An arginine on a strand of the target, paired with a glutamate of the starting nanobody, marked a binding site that extended across neighboring strands and loops. The target was an RT0821/Lpp0805 family surface protein from Cupriavidus. All structures and binding outcomes here were computed, and none was tested experimentally.

Target sequence: MNKAEKDELLRAINTLLDNGKDRTAAPWNYPAKGSRKEIKGTLTPLKTKTDQGQSCRQLNVRLQRAQQSGNWTGWFCKQSDGRWLSRSVSRD

Starting nanobody: QVQLQESGGGLVQPGGSLRLSCAASGSSFSRYTFGWYRQDPGKGRELVALITSTGDAMYAGSVKGRFTISRDNAKNTVYLEMSSLKPEDTAVYYCNAEVYSDDDSLASFWGQGTQVTVSS

Residues were numbered sequentially along each chain, without an antibody numbering scheme. All substitutions were in the nanobody. Each candidate was built on and compared with the current lead, initially the starting design.

## Candidate 1

Ser108Gln in CDR3 scored level with the current lead and was not kept. Serine had no steady target contact, and the longer glutamine only grazed target Arg62.

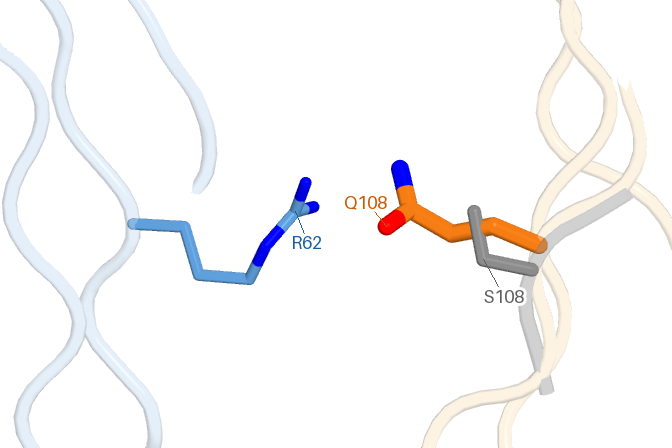
Ser108Gln near Arg62, with the old side chain in gray, the new one in orange and target residues in blue. The close-ups each come from a single predicted structure, whose polar contacts are dashed; some don't hold up in repeat predictions, and the text doesn't count them.

## Candidate 2

Glu98Arg with Asp104Thr, both in CDR3, was predicted to bind far worse. Glu98 had formed a salt bridge with target Arg62, while Asp104 had paired with target Lys47 and lain against Leu46. The candidate could not be placed reliably. Losing two acids and adding a positive charge opposite Arg62 probably both hurt, but their effects were not separable.

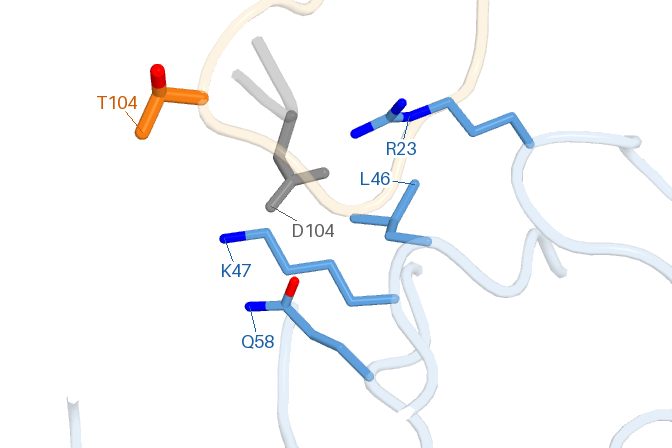
Asp104Thr overlaid on the earlier pose, with target Arg23, Leu46, Lys47 and Gln58.

## Candidate 3

Glu98Asp scored far below the current lead. Aspartate retained the salt bridge to target Arg62, but the pose shifted. Nanobody Gly44 lost its backbone hydrogen bond to target Gln67, and Met58 lost contact with target Pro27. Being one methylene shorter, aspartate may have reached the arginine only by displacing the nanobody.

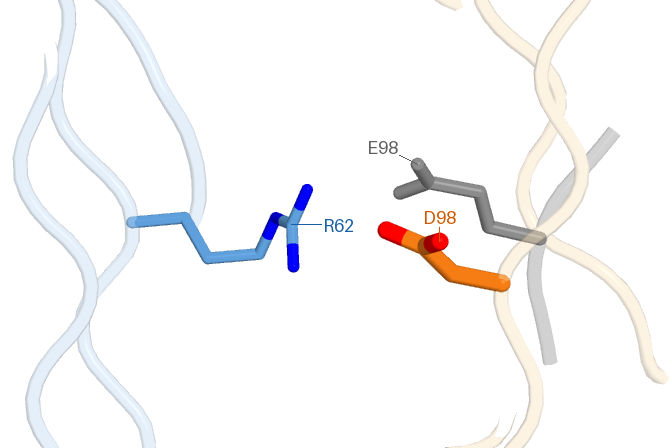
Glu98Asp beside target Arg62.

## Candidate 4

Ser101Arg and Asp102Val in CDR3 were together expected to reduce affinity sharply. Ser101 had brushed target Arg23, and Asp102 had formed a salt bridge with it. No dependable pose emerged. Removing an acid and adding a base beside this arginine plausibly created repulsion, although neither substitution was tested alone.

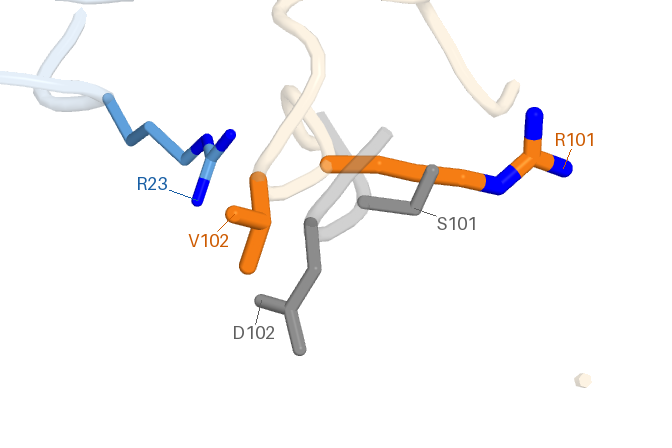
Asp102Val and Ser101Arg overlaid on the earlier pose, with target Arg23.

## Candidate 5

Glu98Ser with Ser101Ala was much less likely to bind, by the model. Serine could not replace the salt bridge from Glu98 to target Arg62, while Ser101 had made only marginal contact with target Arg23. The binding mode became uncertain. Given candidate 3, the lost glutamate was the likelier cause.

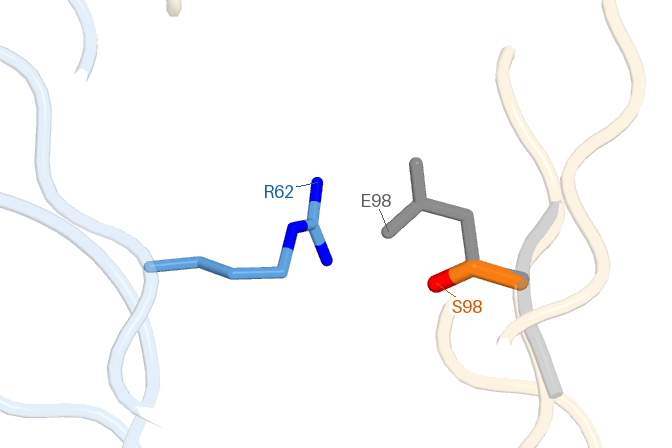
Glu98Ser overlaid on the earlier pose, with target Arg62.

## Candidate 6

Thr52Ile in CDR2, combined with Asp102Phe, was predicted to be very harmful. Thr52 had rested on target Pro27, and Asp102 had paired with target Arg23. Both became larger and nonpolar, and the model found no convincing placement. Crowding, the lost charge or both could have been responsible.

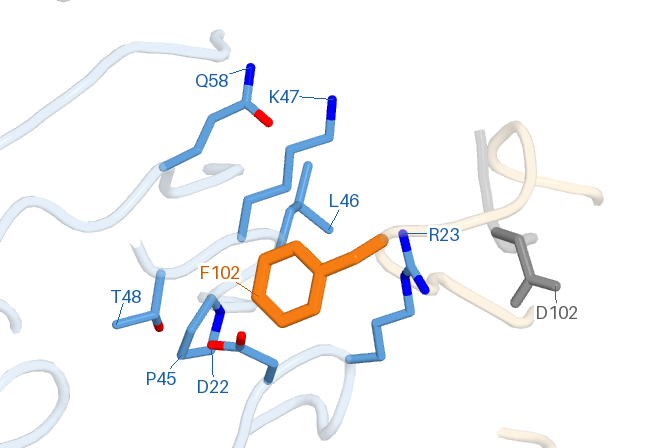
Asp102Phe overlaid on the earlier pose, with target Asp22, Arg23, Pro45, Leu46, Lys47, Thr48 and Gln58.

## Candidate 7

Ser28Gly in CDR1 was predicted to be harmless but was not retained. Neither residue made steady contact with the target. Elsewhere, nanobody Glu46 no longer lay close to the like-charged target Glu38, with no evident benefit.

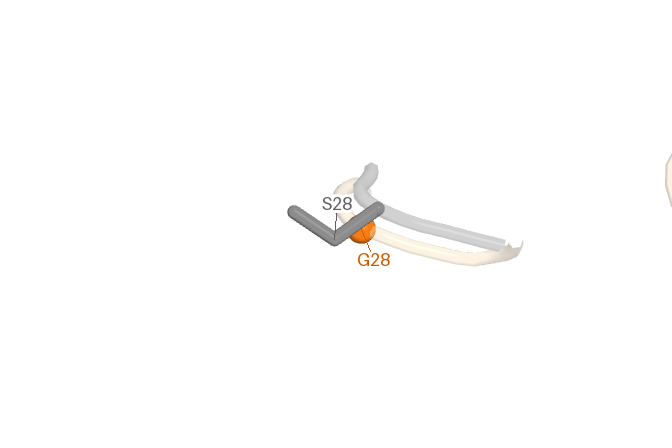
Ser28Gly, with no target residue near enough to draw.

## Candidate 8

Tyr100Ser in CDR3 scored far below the current lead. Tyrosine had lain against target Arg23, Thr44, Leu46 and Asn60 and hydrogen-bonded to Asn60. With serine, the pose was unresolved, suggesting that a small polar side chain could not replace the ring's broad contact.

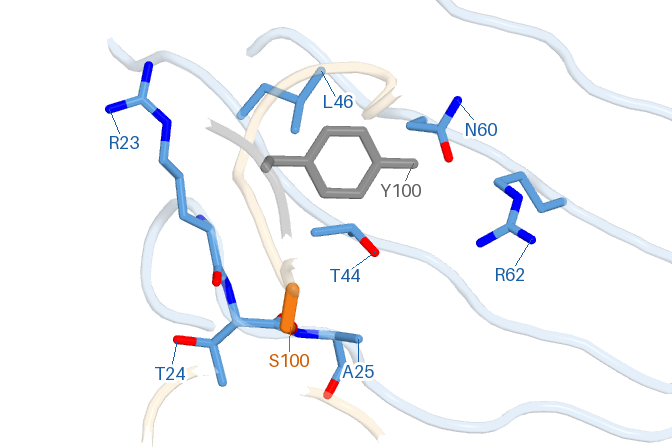
Tyr100Ser overlaid on the earlier pose, with target Arg23, Thr24, Ala25, Thr44, Leu46, Asn60 and Arg62.

## Candidate 9

Ala107Leu in CDR3 left predicted binding essentially unchanged and was set aside. Neither side chain engaged the target consistently, so the added hydrophobic bulk apparently had nothing to bury against.

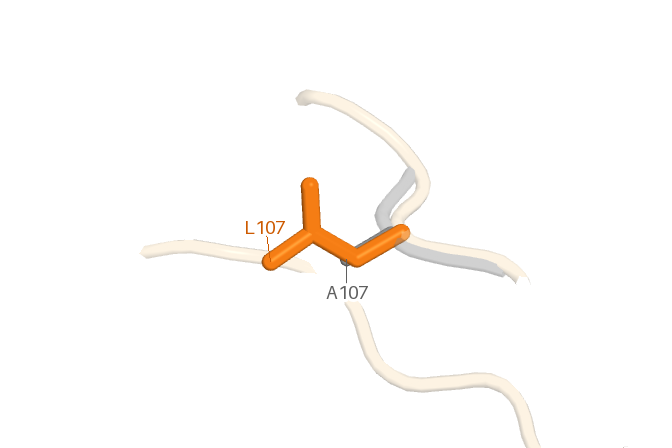
Ala107Leu, with no target residue near enough to draw.

## Candidate 10

Met58Gln in CDR2 was expected to reduce affinity greatly. Methionine had spread across target Pro27, Asn29, Lys40 and Gly41, whereas glutamine yielded no trustworthy pose. The two are similar in length, so the likely difficulty was burying a polar amide against this patch.

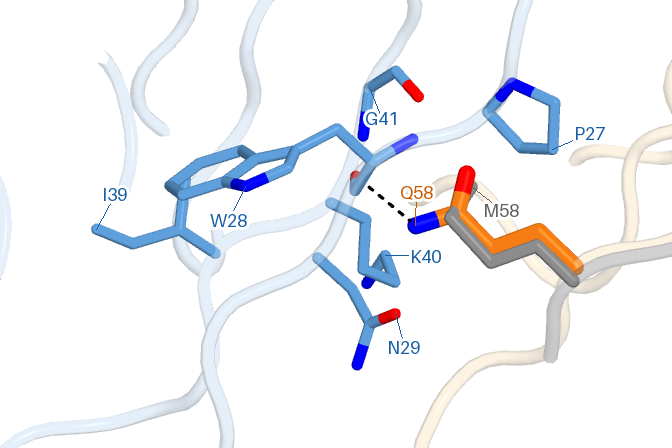
Met58Gln with target Pro27, Trp28, Asn29, Ile39, Lys40 and Gly41.

## Candidate 11

Ser53Thr in CDR2 was predicted to bind worse. Both residues made only glancing contact with target Thr24, so the contacts did not explain the decline.

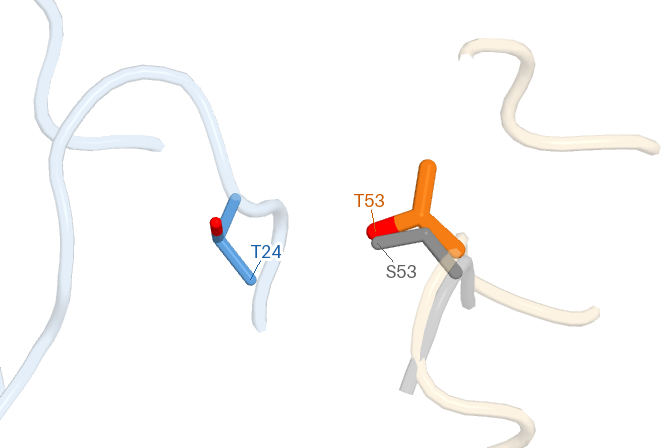
Ser53Thr beside target Thr24.

## Candidate 12

Thr52Met made binding far less likely, by the model. Threonine had sat against target Pro27, and the methionine variant could not be positioned with confidence. Together with candidate 6, this suggested that the position poorly accommodated larger nonpolar residues.

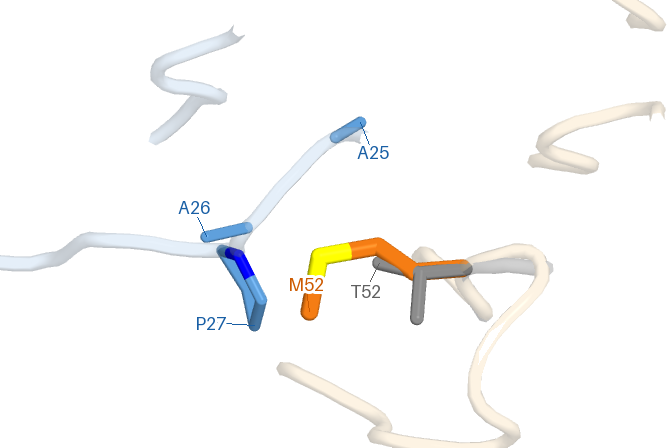
Thr52Met overlaid on the earlier pose, with target Ala25, Ala26 and Pro27.

## Candidate 13

Tyr100Phe scored above the starting design and became the current lead. Phenylalanine stayed against target Thr44, Leu46 and Asn60, while giving up the hydrogen bond to Asn60 and the packing against Arg23. Read alongside Tyr100Ser, this implied that the ring mattered and the hydroxyl was dispensable, perhaps because its hydrogen bond did not repay the cost of leaving water.

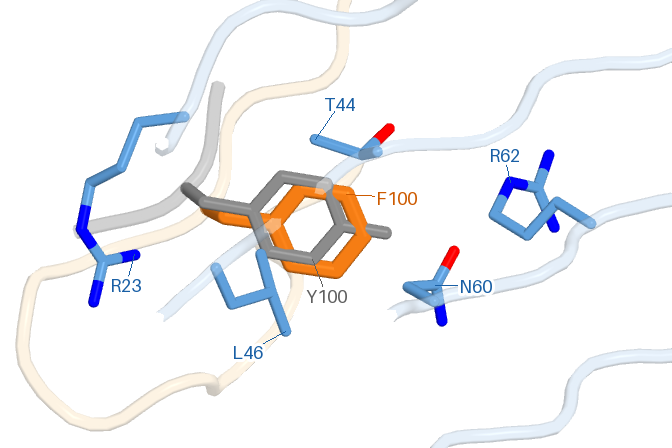
Tyr100Phe with target Arg23, Thr44, Leu46, Asn60 and Arg62.

## Candidate 14

Ser108Gln, now added to the Phe100 design, was predicted to be helpful and joined the current lead. Glutamine again just reached target Arg62, where serine had made no steady contact. Nanobody Met58 gained contact with target Trp28, but Asp102 lost a backbone hydrogen bond to target Arg23, and nanobody Arg31 approached that like charge. These mixed changes offered no clear explanation. The neutral result in candidate 1 suggested that the benefit depended on the background.

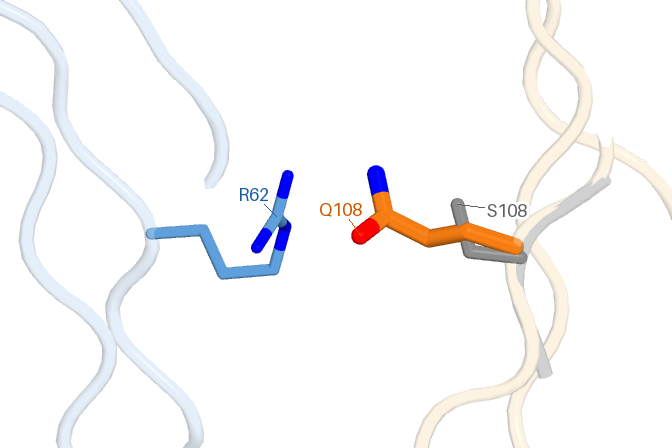
Ser108Gln beside target Arg62.

## Candidate 15

Ala57Thr in CDR2 scored about the same as the current lead and was dropped. Threonine brushed target Pro27, which alanine had not steadily contacted, while neighboring Met58 lost its contact with target Trp28. The two changes may have offset each other.

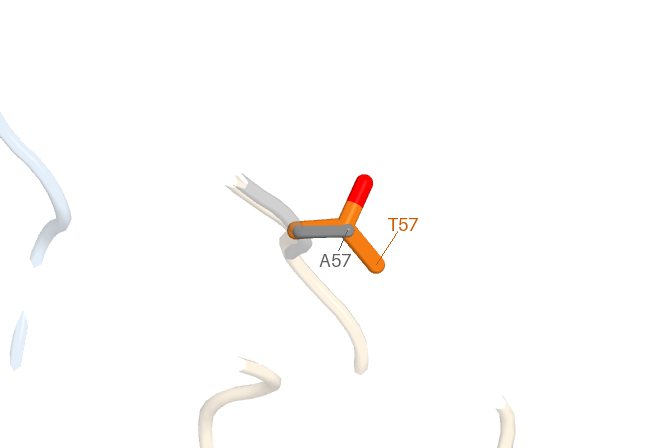
Ala57Thr, with no target residue near enough to draw.

## Candidate 16

Asp104Trp was predicted to bind far worse. In the current lead, aspartate formed salt bridges with target Arg23 and Lys47 and lay against Leu46. The candidate adopted a different pose, with tryptophan against target Met1, Ile39, Leu63, Gln64, Arg65, Gln68 and Ser69. A bulky neutral ring probably could not replace the acid between two basic residues, and its new contacts did not compensate.

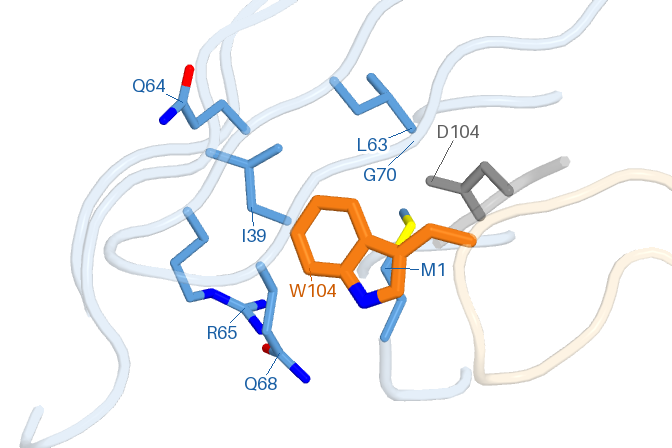
Asp104Trp with the previous nanobody overlaid on the new pose, showing target Met1, Ile39, Leu63, Gln64, Arg65, Gln68 and Gly70.

## Candidate 17

Ser105Thr in CDR3 was predicted to be neutral and was not adopted. Neither residue held a contact with the target. Nanobody Asp102 regained its backbone hydrogen bond to target Arg23, and nanobody Arg31 no longer lay close to that arginine, without a net gain.

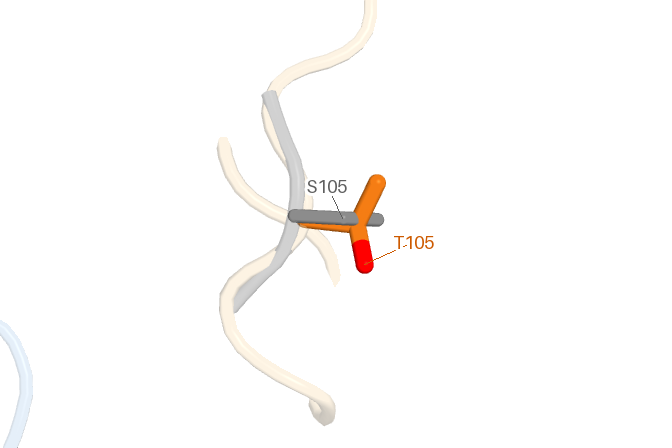
Ser105Thr, with no target residue near enough to draw.

## Candidate 18

Met58Leu with Ser101Asp was expected to enhance affinity, and the pair entered the current lead. Leucine kept methionine's contacts with target Pro27, Trp28, Asn29 and Lys40, losing only Gly41. Asp101 kept serine's backbone hydrogen bond to target Arg23, and Asp102 regained its own. Leucine preserved a nonpolar surface, and the extra acid may have suited the nearby arginine, although it formed no salt bridge. Neither substitution could be credited alone.

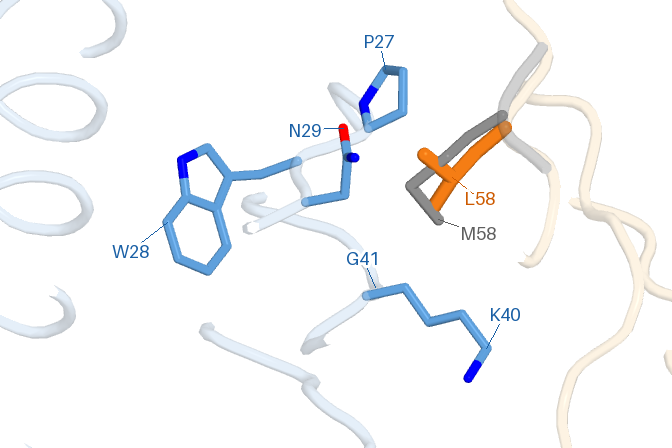
Met58Leu with target Pro27, Trp28, Asn29, Lys40 and Gly41.

## Final design

Candidate 18 was the best design overall, carrying Met58Leu, Tyr100Phe, Ser101Asp and Ser108Gln. It was predicted to bind far better than the starting nanobody, with a confidently modeled interface.

Final nanobody: QVQLQESGGGLVQPGGSLRLSCAASGSSFSRYTFGWYRQDPGKGRELVALITSTGDALYAGSVKGRFTISRDNAKNTVYLEMSSLKPEDTAVYYCNAEVFDDDDSLAQFWGQGTQVTVSS

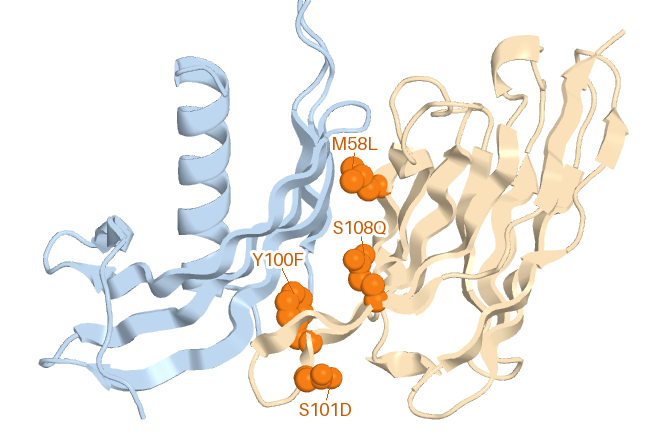
The final complex, with the target in pale blue, the nanobody in pale orange and the substituted side chains as orange spheres.

## What the predictions favored

The predictions favored CDR3 acids facing the target's basic residues. Nanobody Glu98 paired with target Arg62, where even aspartate was a poor substitute, and Asp104 bridged target Arg23 and Lys47. Asp101 and Asp102 made backbone hydrogen bonds to Arg23, though their side chains were changed only in paired substitutions.

Two nonpolar contacts complemented these charges. Position 100 favored an aromatic ring against target Thr44, Leu46 and Asn60, with phenylalanine preferred to tyrosine. Position 58 suited leucine or methionine against target Pro27, Trp28, Asn29 and Lys40. Framework residues Arg45, Glu46, Leu47, Ala60 and Gly61 contacted the target around Glu38, Lys40 and Gln64 but were never varied.

The model preferred to keep the small Thr52 and Ser53, and favored Gln108 only once Phe100 was present. Substitutions at positions 28, 57, 105 and 107 made little difference. The changes to avoid, by these predictions, were removing the CDR3 acids, shortening Glu98, adding positive charge near target Arg23 or Arg62, losing the ring at position 100, placing a polar amide at 58 and adding bulk at 52.